ErpA, an iron-sulfur cluster insertion protein, here from Acetoanaerobium, was the target, and the binder was a nanobody. The site sets a mixed chemical problem. A greasy patch of Leu13, Ile16, Leu17, Leu27, Leu43 and Ala44 lies beside the charged helix residues Glu12, Glu19 and Lys20. Nearby, Met40, Val80, Met85 and Tyr89 surround polar groups and the exposed backbone of Gly86 and Gly87. A binder must cover the greasy surface while giving the charged and polar groups suitable partners. Nothing here was tested at the bench: structures and binding effects alike are a model's predictions.

Target sequence: MSITVDKKASDELKSILSEKNINTDTLRIFLSGMGSSGPMFNLAQDEAKDSDLKVEFEGLNFVVDKTLVSQYDGFEVLYVEQGDMGGVYVQALNVGESSGCSSCSGCS

Starting nanobody, the first lead: QVQLVESGGGLVQAGGSLRLSCAASGFTVENYNVAWYRQAPGKEREWVAAIKAVFDSTKYADSVKGRFTISRDNAKNTVYLQMNSLKPEDTAVYYCYVWRPSEYWGQGTQVTVSA

Backbone model:
Amino acid sequence: MSITVDKKASDELKSILSEKNINTDTLRIFLSGMGSSGPMFNLAQDEAKDSDLKVEFEGLNFVVDKTLVSQYDGFEVLYVEQGDMGGVYVQALNVGESSGCSSCSGCS
Amino acid sequence: QVQLVESGGGLVQAGGSLRLSCAASGFTVENYNVAWYRQAPGKEREWVAAIKAVFDSTKYADSVKGRFTISRDNAKNTVYLQMNSLKPEDTAVYYCYVWRPSEYWGQGTQVTVSA
């Protein structure tokens, strides 16, 4: 499975979408930035494209560009328990190549 | 280089309003979960509110629900805390805090609510 979705994360996402009056079944996983600990991923409402891998989980569709799946070997949509600061978190299965890229920085 | 700078604190009468700002530099606040904490004299630091990177989801401590609103302006790389219906019990130093994947604290801004 190239996208794994935690039930608690799915339930929280449905709650968030309802609270914000966002009328969509489809959520895109995308690279939102590059932090000090590696790539950062987020979710946004979007429509599926022919270039996407799509996984349905309990009435939600999670889409991601197939090139991102190839680069990062898949994704997890998780719920992180951190007291009042916890919530939905998206992470890639394999981020080692991004942290070790020597051609990007010229030496590492 | 990474900095969080709080502003907007001051002295206000009970029932009044203030808007706190947390301006970030050295990183893009849009990709991070951001929280406000506060510490009153003689008390431990307590969580007040958070805004999450995923859909800008917000959460509030029970003591401030309905009175405080956290928001984010990504164009200005700034998080706000709108504080309405202020009470003397809200008197504290307010700190901006960023976590995941990095942890940063601001220096704080004083809010004083007079009876």

Residues are numbered sequentially along each chain, not by an antibody scheme.

## Trial 1: D56Y/R100I

In the nanobody's CDR2, Asp56 grazed target Lys20; in CDR3, Arg100 packed against target Tyr89. The substitutions replaced them with tyrosine and isoleucine. The pair was predicted to render the binder less potent than the current lead, which stayed in place. The model gave no reliable placement for either new side chain, so the contacts leave the decline unexplained.

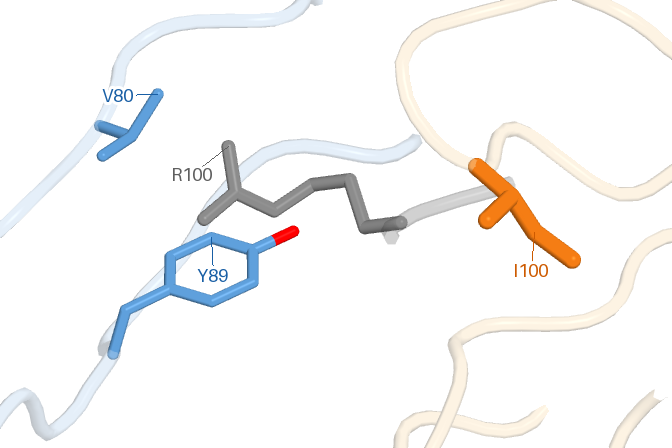
Close-up of R100I near target residues Val80 and Tyr89, with the old side chain in gray, the new one in orange and the target in blue. In every panel, a dashed line is a polar contact in that particular model; the text follows the consensus of the predictions, so the two can differ.

## Trial 2: A53T/S57R

Both positions lie in CDR2. The backbone of Ala53 hydrogen-bonded to target Asn42, while Ser57 made slight contact with Ile16 and Lys20. Predicted affinity for the double variant went up, and it became the current lead. Thr53 kept the backbone bond. Arg57 formed salt bridges with Glu12 and Glu19 and packed on Ile16. Its positive charge probably suits this acidic edge, though the trial did not separate the two substitutions.

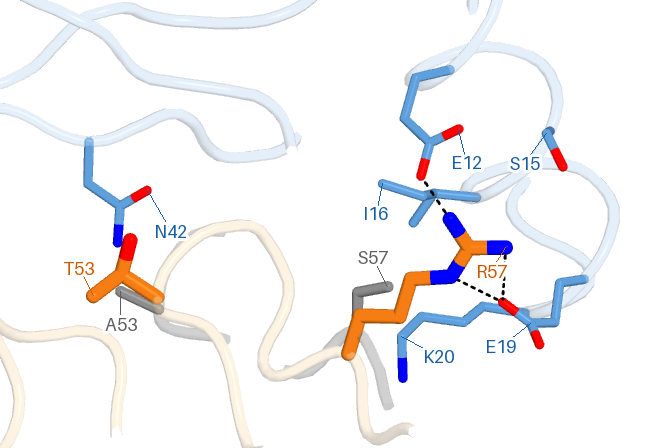
Close-up of S57R and A53T beside target residues Glu12, Ile16, Glu19 and Asn42.

## Trial 3: F55L/R57V/P101F

Phe55 of CDR2 filled the greasy patch, touching Ile16, Leu17, Lys20, Ile22, Leu27 and Ala44, and its backbone hydrogen-bonded to Lys20. Arg57 held its salt bridges to Glu12 and Glu19, and Pro101 of CDR3 packed on Met40. Swapped into the current lead, the triple change was predicted to impair binding, so the lead stood. Leu55 kept Ile16 and Leu17, Val57 kept Ile16, and Phe101 found no lasting contact. One likely cost is that uncharged valine cannot form salt bridges.

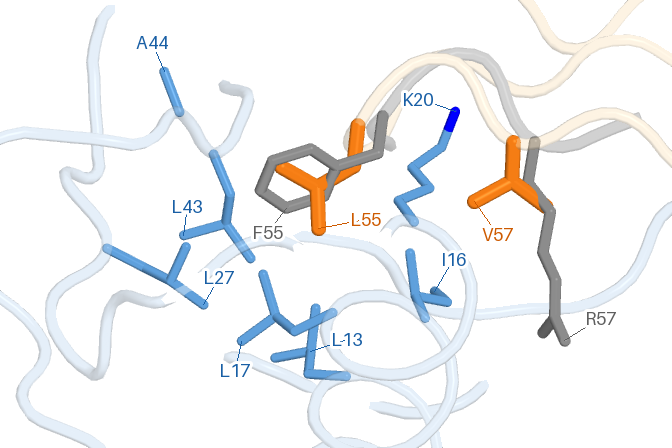
Close-up of F55L and R57V beside target residues Ile16, Leu17, Lys20 and Leu27.

## Trial 4: F55E/R100V

Phe55 still occupied the greasy patch, and Arg100 packed on target Val80 and Tyr89. Glutamate and valine took their places. For this variant, predicted binding affinity declined sharply, and the lead was retained. Neither new residue was placed with confidence. Glutamate's negative charge is probably a poor match for a patch that had held an aromatic ring, but the effect of R100V was not isolated.

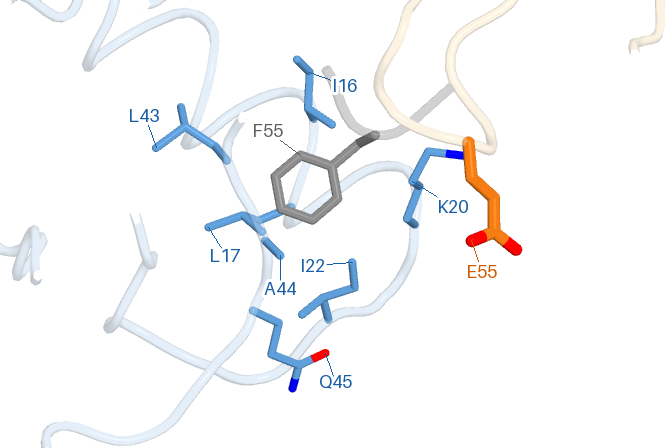
Close-up of F55E, laid onto the earlier design's pose, near target residues Ile16, Leu17, Lys20 and Leu43.

## Trial 5: T53G/W99P

Thr53 contributed its backbone hydrogen bond to Asn42. In CDR3, Trp99 packed on target Val80, Gln82 and Met85. The predicted effect of T53G/W99P was strongly unfavorable for binding, and the lead did not change. The model offered no trustworthy pose for either replacement. Proline lacks tryptophan's broad aromatic surface, which may account for part of the loss.

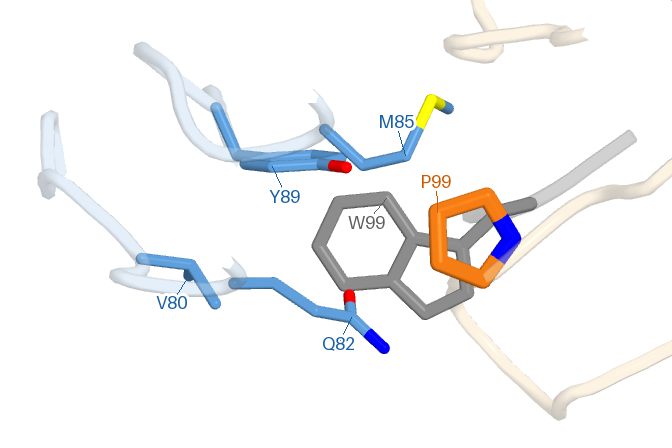
Close-up of W99P near target residues Val80, Gln82, Met85 and Tyr89.

## Trial 6: N31G/K52T/V54I

Asn31 of CDR1 hydrogen-bonded to target Ser32 and packed on Ser32 and Met40. In CDR2, Lys52 packed on Met85 and hydrogen-bonded to the backbone of Gly86, while Val54 packed on Val88. The triple variant was predicted to be far less potent than the current lead, which was kept. Gly31 merely grazed Met40, and Thr52 had no stable contact. Ile54 gained Asn42 and Leu43 while keeping Val88; elsewhere, Lys59 reached the Gly86 backbone. Those gains apparently did not compensate, perhaps because glycine has no side chain to replace asparagine's polar contact.

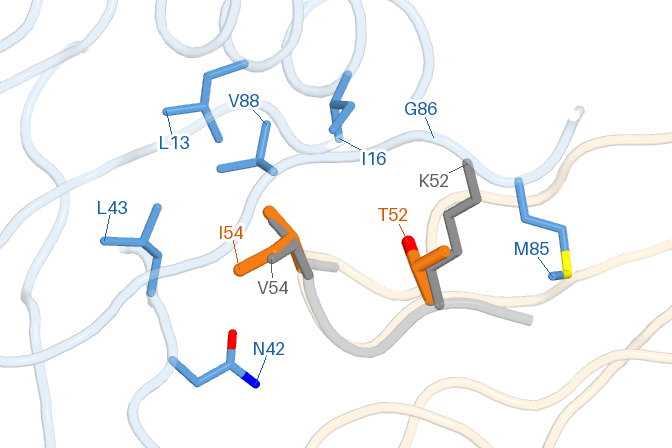
Close-up of V54I and K52T beside target residues Asn42, Leu43, Met85, Gly86 and Val88.

## Trial 7: K52D/F55I/W99N

The residues replaced were Lys52, at Met85 and Gly86; Phe55, in the greasy patch; and Trp99, against Val80, Gln82 and Met85. Predicted affinity for the triple variant fell steeply, leaving the lead unchanged. None of the new side chains had a dependable pose. Small, polar asparagine probably cannot replace tryptophan's aromatic surface, but the share of each substitution is unknown.

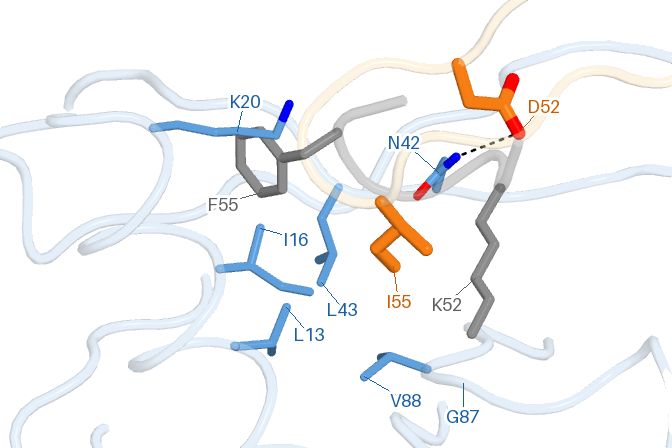
Close-up of F55I and K52D near target residues Ile16, Lys20, Leu43 and Gly87.

## Trial 8: N31R/Y97F/R100L

Asn31 contacted Ser32 and Met40, Tyr97 of CDR3 packed on Met85, and Arg100 lay against Val80 and Tyr89. Swapped into the current lead, the three substitutions were predicted to impair binding severely, and the lead remained. With no reliable placement for the new residues, the contacts cannot say which change mattered.

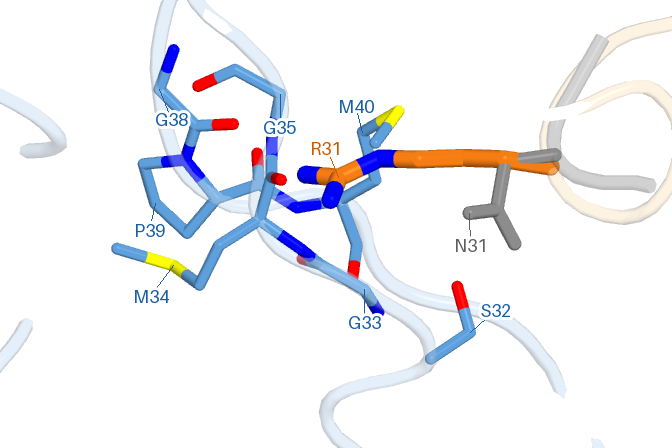
Close-up of N31R, laid onto the earlier design's pose, near target residues Ser32, Gly33 and Met40.

## Trial 9: N31I/R57N/W99L

Here the replaced residues were Asn31, bonded to Ser32; Arg57, paired with Glu12 and Glu19; and Trp99, packed on Val80, Gln82 and Met85. Predicted binding affinity declined greatly, so the lead carried on. The new side chains again lacked a confident placement. Asparagine has no charge with which to keep the salt bridges, a likely contributor among three simultaneous changes.

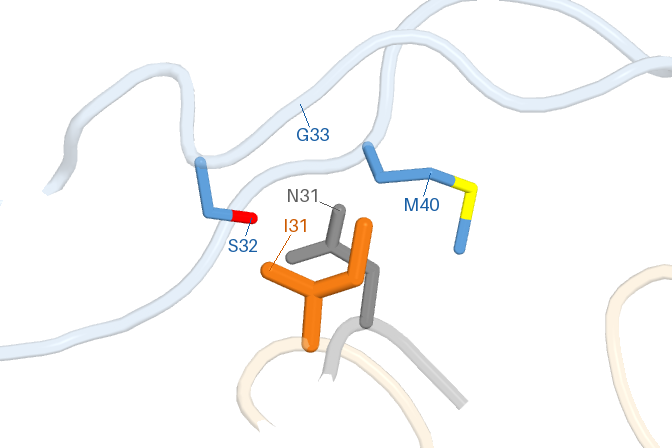
Close-up of N31I near target residues Ser32, Gly33 and Met40.

## Trial 10: N33R/Y97R/S102P

Asn33 of CDR1 grazed Met85, Tyr97 packed on Met85, and Ser102 of CDR3 brushed Ser37. The predicted effect of the triple change was heavily unfavorable, and the lead stayed. Arg33 did gain hydrogen bonds to Gln82 and the Met85 backbone, and packed on Met85 and Tyr89. But Arg97 and Pro102 held no lasting contacts, and Asn31, Arg100 and Pro101 lost some of theirs. Replacing an aromatic ring with a charge at position 97 may have suited Met85 poorly.

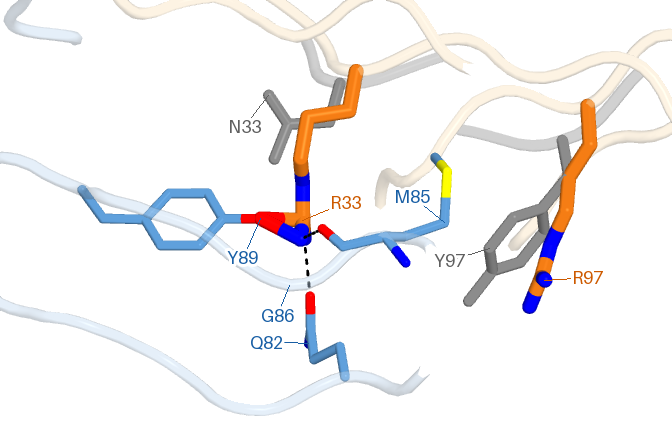
Close-up of N33R and Y97R beside target residues Gln82, Met85, Gly86 and Tyr89.

## Trial 11: N33W/K52Y

Asn33 grazed Met85; Lys52 packed on Met85 and hydrogen-bonded to the Gly86 backbone. The pair was predicted to render the binder far more potent than the current lead, and became the new one. Trp33 packed on Val80, Met85, Gly86, Gly87 and Tyr89. Tyr52 kept the bond to Gly86 and packed on Met85, Gly86 and Gly87. Lys59 also gained a salt bridge with Glu12 and a hydrogen bond to Tyr79, while Trp99 lost Met85. Large aromatic side chains probably suit this surface, though the two were not tested apart.

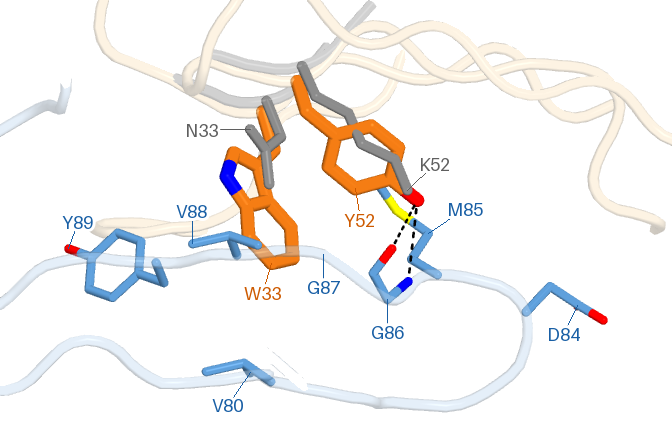
Close-up of N33W and K52Y beside target residues Val80, Met85, Gly86, Gly87 and Tyr89.

## Trial 12: W33I/Y52Q

This trial replaced the two aromatic residues, Trp33 and Tyr52, that covered Met85, Gly86 and Gly87. Predicted affinity dropped markedly, and the lead was kept. Ile33 barely reached Val80. Gln52 retained the hydrogen bond to the Gly86 backbone but not the packing. The likely reason is lost aromatic surface, which the surviving hydrogen bond did not offset.

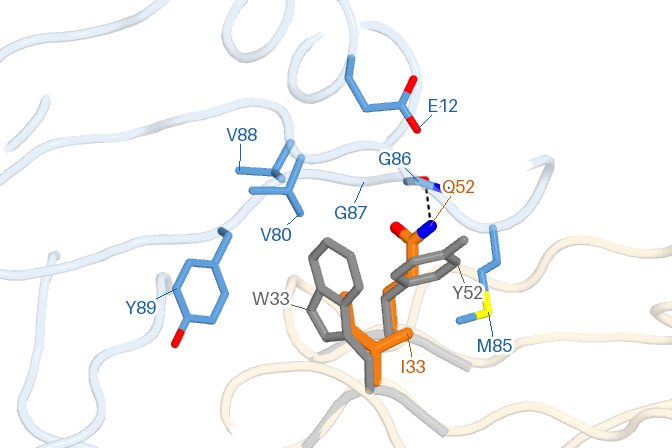
Close-up of W33I and Y52Q beside target residues Val80, Met85, Gly86 and Gly87.

## Trial 13: Y32F/T53A/F55W

Tyr32 of CDR1 packed on Met40, Thr53 made its backbone bond to Asn42, and Phe55 filled the greasy patch, now including Leu13. Swapped into the current lead, the triple change was predicted to weaken binding greatly; the lead held. Phe32 just grazed Met40. Ala53 kept its bond, and Trp55 kept most of the patch and the backbone bond to Lys20. Trp99 gained a hydrogen bond to Gln82, while Trp33 lost Tyr89. These modest shifts do not explain so large a drop.

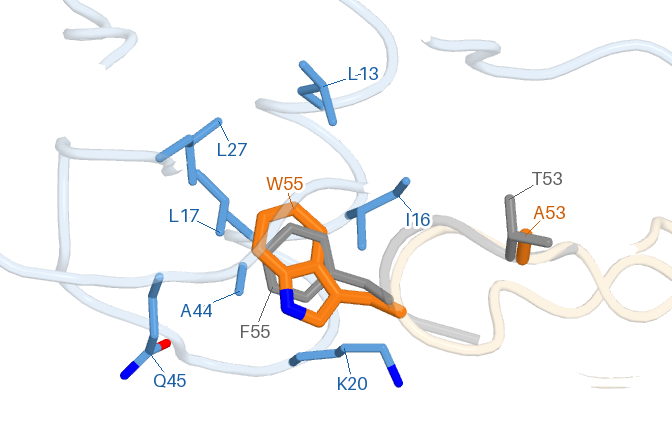
Close-up of F55W and T53A beside target residues Leu13, Ile16, Leu17, Lys20 and Ala44.

## Trial 14: Y32W/T53N/F55L

The same positions were changed, from the same starting contacts: Tyr32 on Met40, Thr53 bonded to Asn42, and Phe55 in the greasy patch. For this variant, predicted binding affinity improved, and it became the current lead. Trp32 only skimmed Met40. Asn53 kept the backbone bond and also packed on Asn42. Leu55 held Ile16, Leu17 and Leu27 but gave up the backbone bond to Lys20. New hydrogen bonds joined Tyr37 to Asp84 and Trp99 to Gln82. Leucine is still greasy enough for the patch, but the source of the gain cannot be assigned.

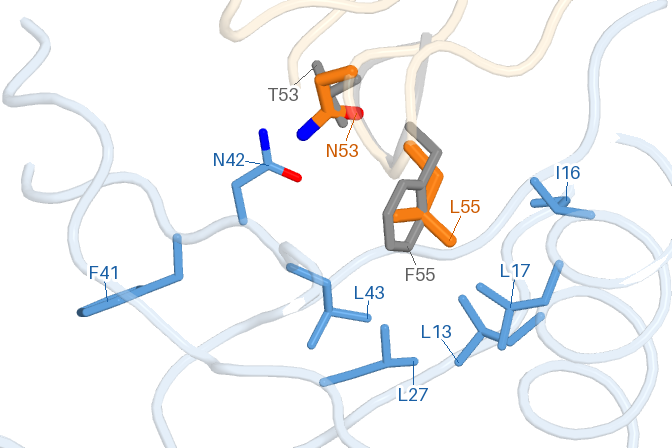
Close-up of F55L and T53N beside target residues Ile16, Leu17, Leu27 and Asn42.

## Trial 15: V54I/R57G

Val54 packed on Leu43 and Val88; Arg57 paired with Glu12 and Glu19 and packed on Ile16. The predicted effect of the double substitution was unfavorable for binding, and the lead stayed. Ile54 added Asn42 to its contacts, but Gly57 only brushed Ile16 and Lys20. Losing arginine's charge beside two glutamates probably contributed.

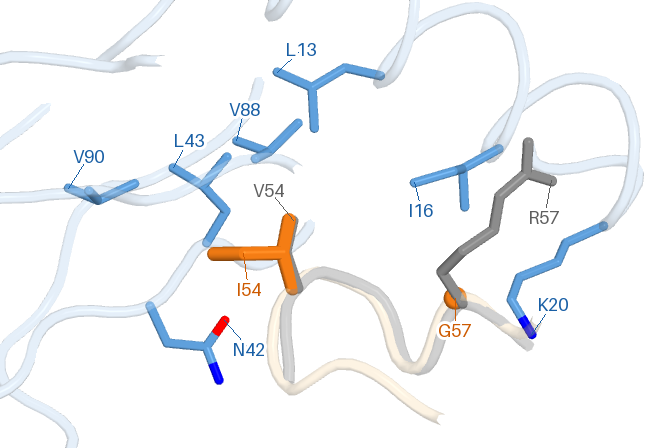
Close-up of V54I and R57G beside target residues Ile16, Lys20, Asn42, Leu43 and Val88.

## Trial 16: A50P/Y52L

Ala50 of CDR2 grazed Met85, while Tyr52 packed on Met85, Gly86 and Gly87 and bonded to the Gly86 backbone. The double variant was predicted to be much less potent than the current lead, which remained. Pro50 packed on Met85, but Leu52 scarcely met the glycines. Leucine has neither an aromatic ring nor a polar group for the hydrogen bond, a likely part of the loss.

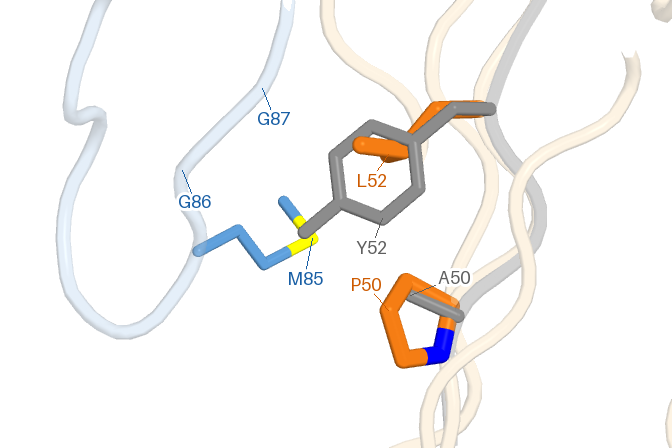
Close-up of Y52L and A50P beside target residues Met85, Gly86 and Gly87.

## The final design

The best design overall was the Trial 14 variant, which differs from the start by Y32W, N33W, K52Y, A53N, F55L and S57R. Its predicted affinity is far higher than that of the starting nanobody.

Final sequence: QVQLVESGGGLVQAGGSLRLSCAASGFTVENWWVAWYRQAPGKEREWVAAIYNVLDRTKYADSVKGRFTISRDNAKNTVYLQMNSLKPEDTAVYYCYVWRPSEYWGQGTQVTVSA

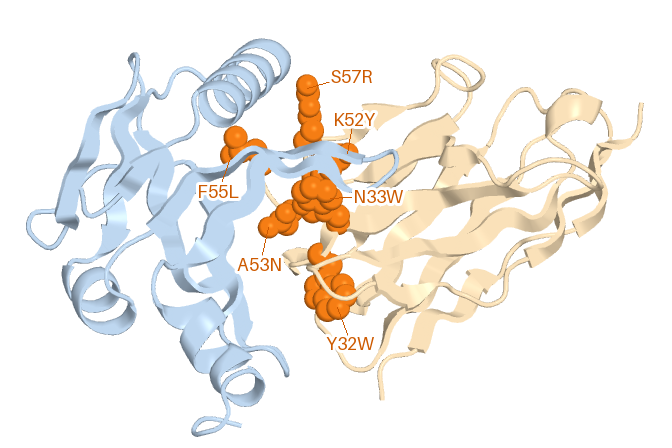
The whole final complex, with the target in pale blue, the nanobody in pale orange and the side chains that differ from the start as orange spheres.

## What this target wants from a binder

The predictions favor large aromatic side chains at binder positions 33 and 52, over target Met85, Gly86 and Gly87. The Trp33 and Tyr52 pair brought a large gain, and both later replacements of Tyr52, with glutamine and leucine, came with large losses. At 57 they favor arginine, facing Glu12 and Glu19; valine, asparagine and glycine all appeared in weaker variants, though never alone.

Position 55 needs a greasy side chain for the patch around Ile16 and Leu17. Phenylalanine and leucine both served in leads, while glutamate is best avoided. Isoleucine and tryptophan appeared in much weaker variants, but always with other changes. Position 53 bonds to Asn42 through its backbone, so alanine, threonine and asparagine could all keep that contact.

Keeping Asn31, Tyr97, Trp99 and Arg100 also looks prudent, since every variant that changed them was predicted to be weaker. Because those changes came in combinations, this is a cautious preference, not a proven rule for each residue. The broader lesson is to judge contacts together: in several trials, new contacts at one position accompanied a weaker predicted interface overall.